# Design review: a minibinder for an Anaerovibrio GntR C-terminal domain-containing protein

Target, the GntR C-terminal domain-containing protein from Anaerovibrio: MELFDYDMDRAEQHARNNQERQRQENLMHDLKNLLNDETFRRFLWYVLSLCKVMDKSMDVNPVIMAFREGQRDIGIHIMQEVMTAAPEAYEIMRAEHTKQAEEEAETLKMMIKEAILHE

Starting binder, a 64-residue minibinder: DDLFDDFLDDDDDDDPLVKAAKLFGFFDEEPGGFSDSQAKAAKRFFKSIFKKYGLDEDLDLFDR

A model of the two together, with the target as the first chain:
Amino acid sequence: MELFDYDMDRAEQHARNNQERQRQENLMHDLKNLLNDETFRRFLWYVLSLCKVMDKSMDVNPVIMAFREGQRDIGIHIMQEVMTAAPEAYEIMRAEHTKQAEEEAETLKMMIKEAILHE
Amino acid sequence: DDLFDDFLDDDDDDDPLVKAAKLFGFFDEEPGGFSDSQAKAAKRFFKSIFKKYGLDEDLDLFDR
Repeated sequence: MELFDYDMDRAEQHARNNQERQRQENLMHDLKNLLNDETFRRFLWYVLSLCKVMDKSMDVNPVIMAFREGQRDIGIHIMQEVMTAAPEAYEIMRAEHTKQAEEEAETLKMMIKEAILHE
Repeated sequence: DDLFDDFLDDDDDDDPLVKAAKLFGFFDEEPGGFSDSQAKAAKRFFKSIFKKYGLDEDLDLFDR
């Protein structure tokens, strides 16, 4: 009975280890495929900004960075997963964000010009 | 008010990931949002992050 119980426990542990390994591989595959989509890249960039990973003030005030360290740990972990699954995707997301910010700034300038001309 | 303000209630003290999960539901339902396969893959990814950081109580935000 004990030898059969030990063999069954060992087989169960191998099965659980294989299941966890497969789950991690599937998550990396999912993330890599998701990062091929521009809509998901915009969404993920917003999530990272909520976690304060993309905050320009990261280098400006060390006391504020210490207070936000917990939120950044989550964002840094997500960023590490991105770098593992599709290392080029971060540069793509950053370029897309910069272009969108430039377009929004130009639109705002045009709206201000139109408001002034009406007066 | 615009649509984003309604979905991103500023009075919530929610974790940034909980805010992202609520926003994900918005994108999943709008025209031009995620496909069914993308939505399922994104849910699996964010559920794994939620479990790692102890946000198990908010996992049903991804279930429909």

All structures and binding outcomes here were computed rather than measured.

1. Lys19Val, Ala20Tyr and Phe45Arg were tried together, and predicted binding dropped sharply. The mutant could not be placed reliably on the target. In the starting binder, Ala20 in helix 2 had rested against target Val47, and Phe45 in helix 3 against target Leu31, Ile78 and Glu81. A bulky ring at the first site or a charge at the largely hydrophobic second could have been responsible. The starting design remained the parent.

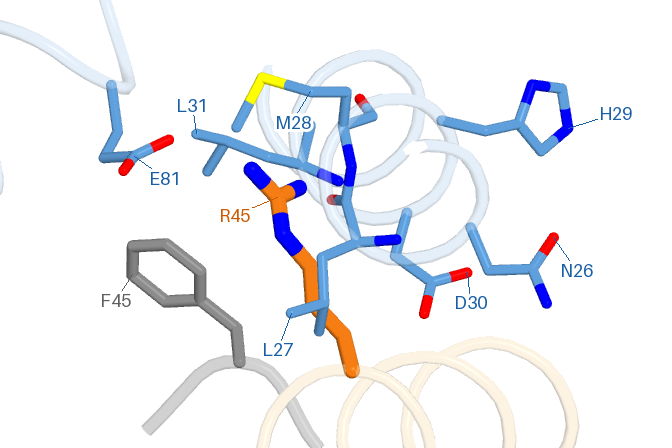
Phe45Arg laid onto the parent's pose near target Leu31 and Glu81, with the old side chain gray, the new one orange and target residues blue. Only one of the repeated predictions is pictured each time, with dashes for its possible hydrogen bonds; the description keeps to bonds found in a majority of the models.

2. The Ala20Ile, Phe27Tyr mutant showed better predicted binding. Both positions lay in helix 2. Ile20 kept the contact with target Val47, offering it more hydrophobic surface, while Tyr27 stayed against target Phe43 and also reached Thr39. Either could have improved the fit, and the mutant became the parent.

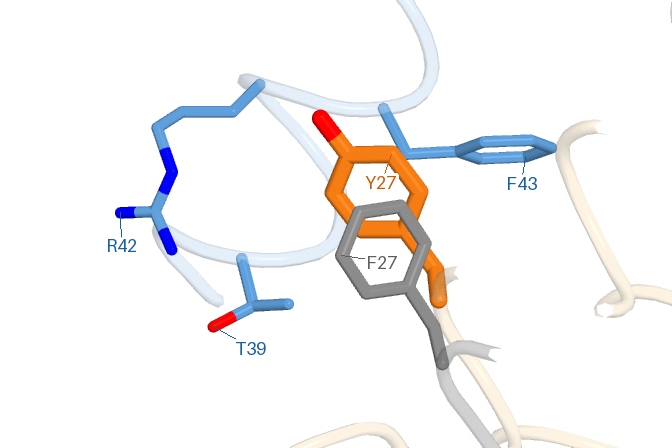
Phe27Tyr beside target Thr39, Arg42 and Phe43.

3. Pro16Val with Tyr53His was a gain for predicted binding. In helix 2, Pro16 had been leaning on target Gln71, whereas Val16 met Leu50 and Cys51, a natural setting for a small hydrophobic side chain. In helix 3, His53 kept the tyrosine's contacts with target Asp73, Ile74 and His77, but hydrogen-bonded to His77 instead of the Asp73 backbone. Both substitutions were carried forward, their separate contributions unknown.

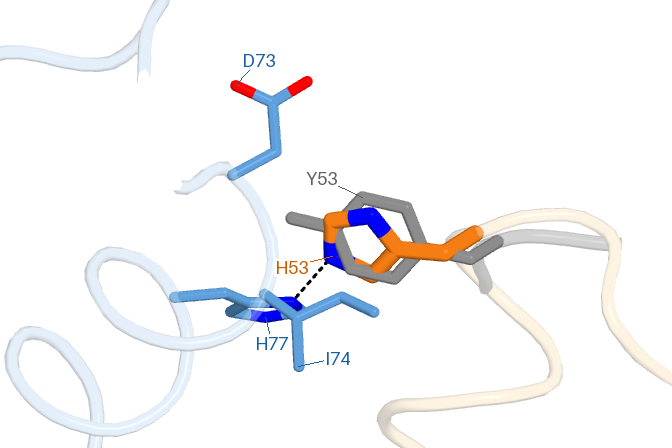
Tyr53His beside target Asp73, Ile74 and His77.

4. Against the target, the Phe7Leu, Leu8Phe, Ile49Arg mutant was predicted to perform on par with the parent. In helix 1, previously unengaged at these positions, Leu7 grazed target Leu50 and Phe8 settled against Tyr46, Ser49 and Leu50. In helix 3, Arg49 exchanged isoleucine's contacts with target His77 and Ile78 for a hydrogen bond to Gln24 and a salt bridge to Glu81. Binder Phe45, Ser48 and Lys52 each lost a contact, so gains and losses may have cancelled. The parent was kept.

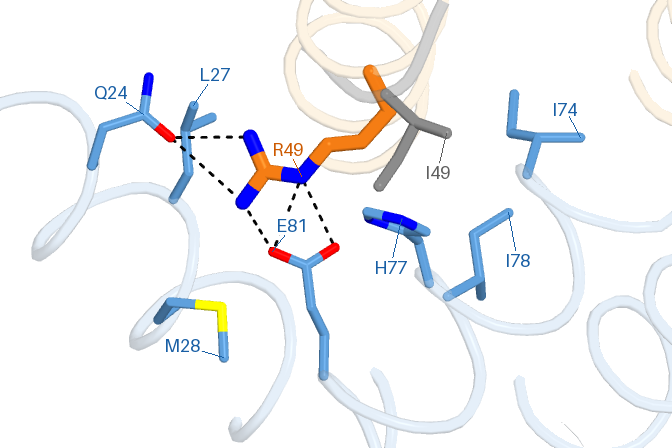
Ile49Arg among target Gln24, His77, Ile78 and Glu81.

5. Asp15Ser with Tyr27Phe left the binder about as potent as the parent, by prediction, and was not retained. Loop position 15 made no lasting target contact in either form. Phe27 held on to target Phe43 and Tyr46 while trading Thr39 for Arg42, which suggested that the ring mattered more than its hydroxyl.

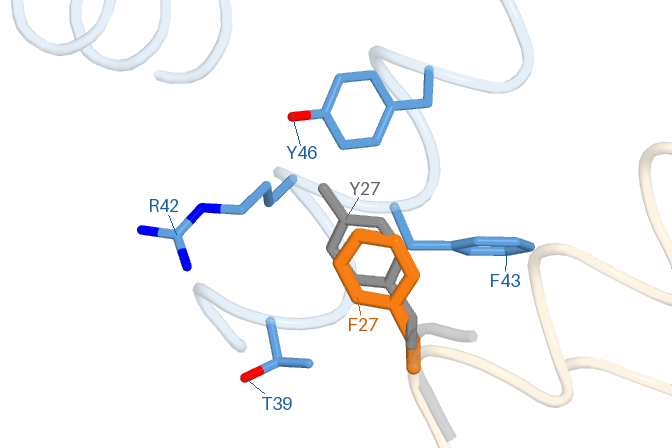
Tyr27Phe beside target Thr39, Arg42, Phe43 and Tyr46.

6. Ile49Arg with Leu61Gly made the binder bind worse in the model, and the parent stayed. Arg49 again reached target Gln24 and Glu81 at the expense of His77 and Ile78, and binder Phe46 came away from target Val47. Position 61 had no stable target contact, but glycine there may have loosened helix 4. As in mutant 4, the new salt bridge came with no net benefit.

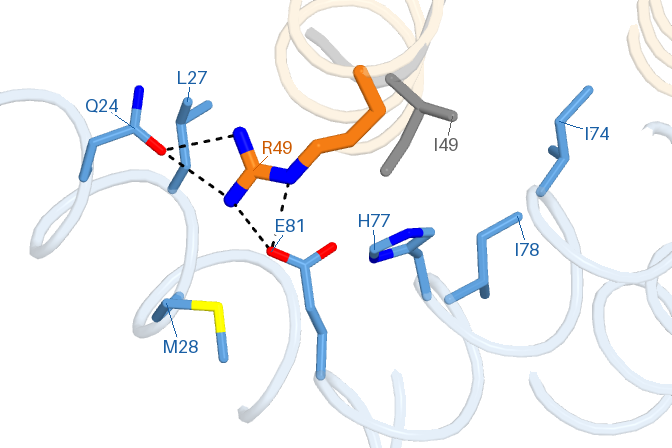
Ile49Arg with target Gln24, His77, Ile78 and Glu81.

7. Phe7Leu and Leu8Phe were tried as a pair, and predicted binding held steady. Leu7 brushed target Leu50 and Phe8 lay against Ser49 and Leu50, while binder Ser48 lost touch with target Leu27. Because the pair was neutral, Ile49Arg had probably been close to neutral in mutant 4 too. The parent was unchanged.

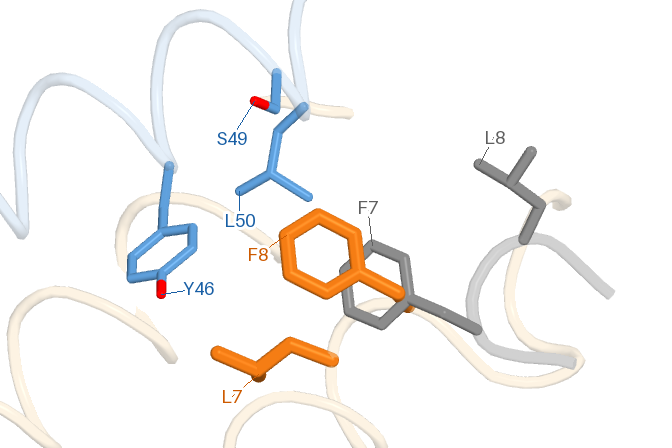
Leu8Phe and Phe7Leu near target Tyr46, Ser49 and Leu50, with the old binder laid onto the new pose.

8. The Tyr27Thr, Gly32Ser mutant showed far poorer predicted binding and was discarded. Tyr27 had spanned target Thr39, Phe43 and Tyr46, and the short threonine held none of them. Binder Gln38 also lost its hydrogen bond to target Asp37. Ser32 only skimmed target Thr39, as the glycine had. The missing ring was the likelier cause, although replacing a loop glycine could also have strained the backbone.

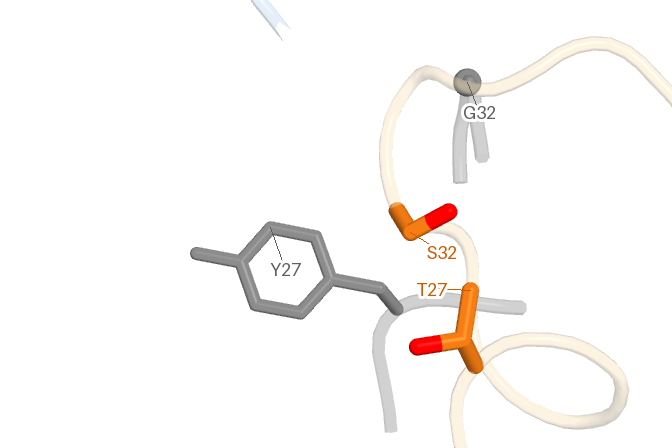
Tyr27Thr and Gly32Ser, with the old binder laid onto the new pose and no target residue close enough to draw.

9. The combination of Phe7Leu, Leu8Phe and Lys52Glu was binding-neutral in the prediction and was not adopted. Phe8 again covered target Tyr46, Ser49 and Leu50. In helix 3, Glu52 lay against target His77 just as the lysine had. Set beside mutant 7, this suggested that the contact depended little on charge.

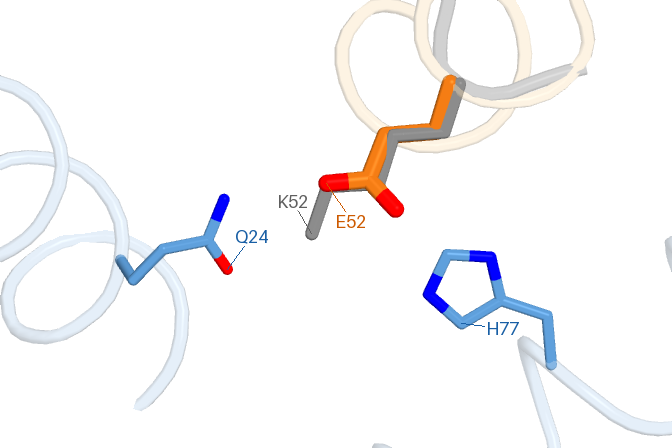
Lys52Glu near target Gln24 and His77.

10. Against the target, the Leu8Phe, Leu17Tyr, Phe26Tyr mutant was predicted to outperform the parent, and it became the new parent. Phe8 made its familiar contacts with target Tyr46, Ser49 and Leu50. Neither new tyrosine in helix 2 engaged the target steadily, and position 17 gave up a faint contact with target Ile74. Phe8 could not be credited alone, since it had brought no gain alongside Leu7. Keeping Phe7, or making positions 17 and 26 more polar, may have mattered.

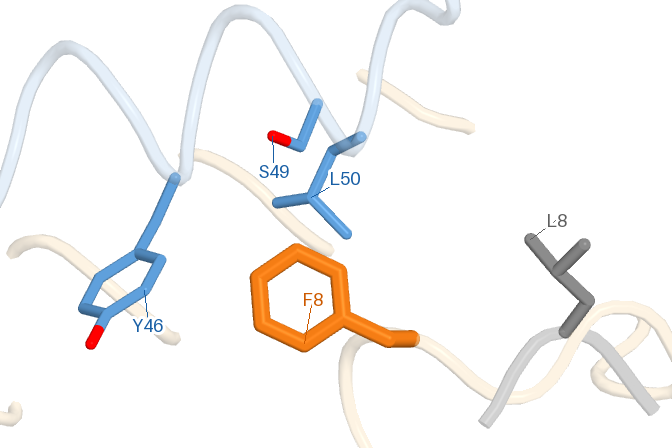
Leu8Phe near target Tyr46, Ser49 and Leu50, with the old binder laid onto the new pose.

11. Val16Pro, Tyr27Phe and Arg44Lys together rendered the binder less potent than the parent, by prediction, and were dropped. Pro16 lost valine's hold on target Leu50 and Cys51. In helix 3, the shorter Lys44 gave up arginine's salt bridge to target Asp30 and only grazed Leu27. Phe27 kept all the tyrosine's partners and had been tolerated in mutant 5, so the other two substitutions were the stronger suspects.

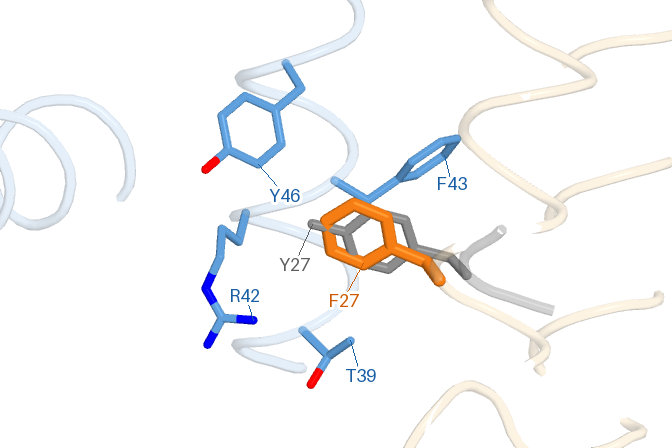
Tyr27Phe with target Thr39, Arg42, Phe43 and Tyr46.

12. Phe4Leu with Phe34Leu made the binder bind worse in the model, so the parent stood. Leu4 in helix 1 lost a light contact with target Tyr46. The binder's Leu34, in a loop, still met target Thr39, Phe40 and Phe43, but binder Tyr27 lost all its partners as binder Pro31 moved against target Phe43. The larger rings may have helped hold Tyr27 in place.

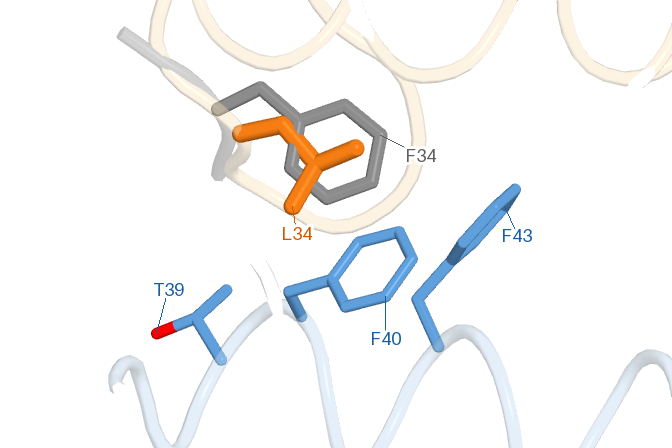
Phe34Leu beside target Thr39, Phe40 and Phe43.

13. Phe7Leu, Ala42Trp and Ile49Phe were tried together, and predicted binding fell steeply, leaving the parent in place. No dependable bound structure emerged. In helix 3, Ala42 had sat just within reach of target Leu34 and Phe40, and Ile49 against His77 and Ile78. Since Leu7 had been tolerated before, crowding by one or both new rings was the plausible explanation.

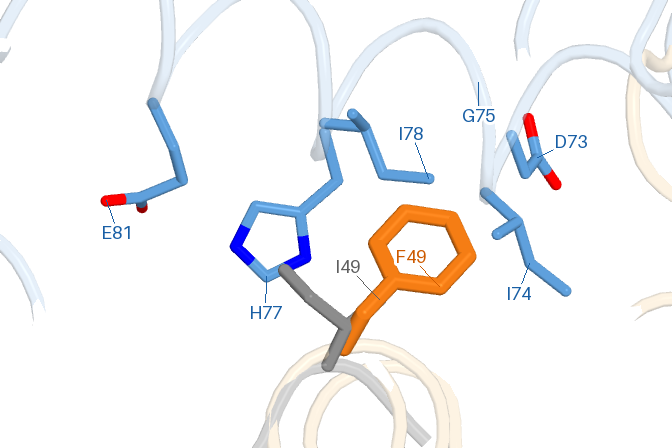
Ile49Phe laid onto the parent's pose near target Ile74, His77, Ile78 and Glu81.

14. The Ala41Glu, Arg44Met mutant showed much poorer predicted binding and was set aside. Its position on the target was uncertain. In the parent, helix 3 had held Ala41 against target Asp30 and Leu34, with Arg44 paired to Asp30. The substitutions removed that positive charge and put a negative one beside the aspartate, probably turning attraction into repulsion.

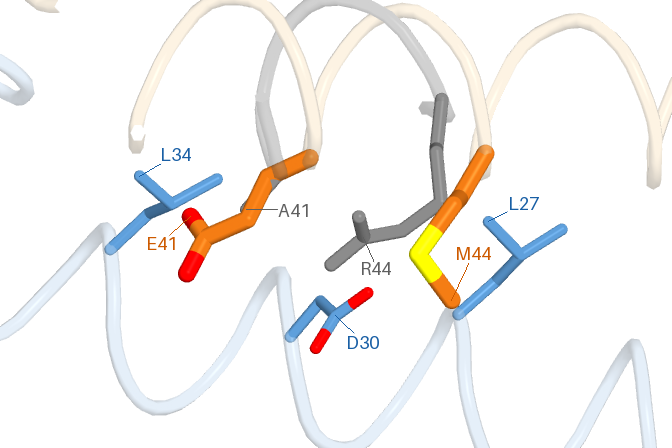
Ala41Glu and Arg44Met laid onto the parent's pose near target Leu27, Asp30 and Leu34.

15. Phe8Leu, Phe34Trp and Ile49Glu together were a loss for predicted binding and were not kept. Leu8 retained target Leu50 but not Tyr46 or Ser49, while Trp34 preserved the phenylalanine's partners. Glu49 still touched target Ile78, but lost His77 and brought a like charge close to Glu81. Binder Phe45 and Lys52 also lost contacts there. Repulsion and the smaller side chain at position 8 could both have contributed.

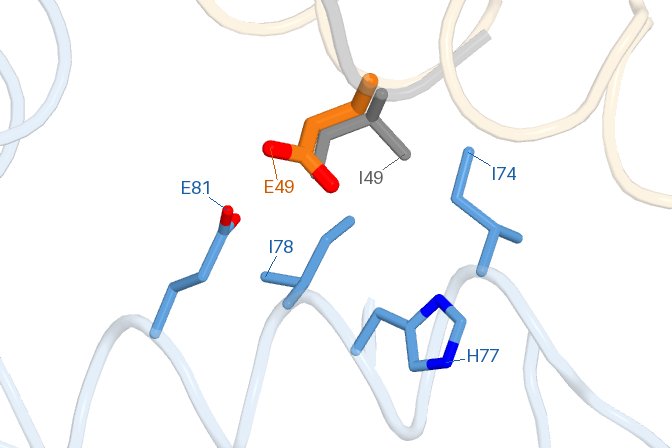
Ile49Glu beside target Ile74, His77, Ile78 and Glu81.

16. Against the target, the Phe34Leu, Ala42Thr, Lys52Glu mutant was predicted to perform far worse than the parent, which was retained. The binder's Leu34 no longer reached target Phe43, and binder Tyr27 lost Thr39 and Tyr46, echoing mutant 12. Thr42 pressed a larger, more polar group against target Phe40. Glu52 hydrogen-bonded to target His77 instead of Gln24. Its earlier neutrality pointed toward positions 34 and 42 as the likelier causes.

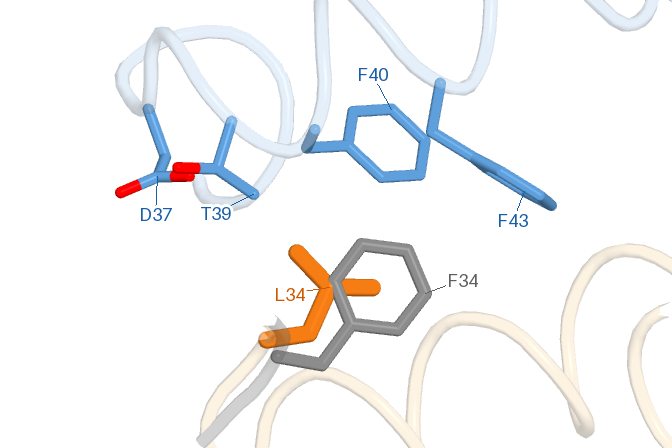
Phe34Leu near target Asp37, Thr39, Phe40 and Phe43.

The best design was mutant 10, which carried Leu8Phe, Pro16Val, Leu17Tyr, Ala20Ile, Phe26Tyr, Phe27Tyr and Tyr53His. It had a confidently modelled interface and was predicted to bind far better than the starting binder.

Final sequence: DDLFDDFFDDDDDDDVYVKIAKLFGYYDEEPGGFSDSQAKAAKRFFKSIFKKHGLDEDLDLFDR

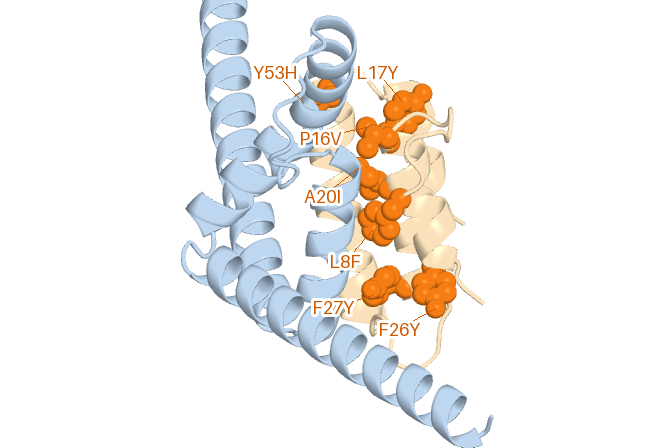
The whole final complex, with the target pale blue, the binder pale orange and the side chains that differ from the start as orange spheres.

The predictions favored hydrophobic coverage of the target helix running from Thr39 to Cys51. Binder Leu23, Phe24, Tyr27, Phe34 and Phe46 gathered around target Phe43, with aromatic rings apparently preferred at positions 27 and 34. Branched Val16 and Ile20 suited target Leu50, Cys51 and Val47, and binder Phe8 covered target Tyr46 through Leu50.

Along binder helix 3, the predictions favored small residues at 41 and 42, Arg44 opposite target Asp30, hydrophobic Phe45 and Ile49 by target Ile78, and His53 by target His77. Position 52 tolerated either charge in one background. Most substitutions were tested in groups, so the cautions are inferences: avoid removing the rings at 27 or 34, enlarging position 42, putting a charge at 45, or placing acidic side chains beside target Asp30 or Glu81.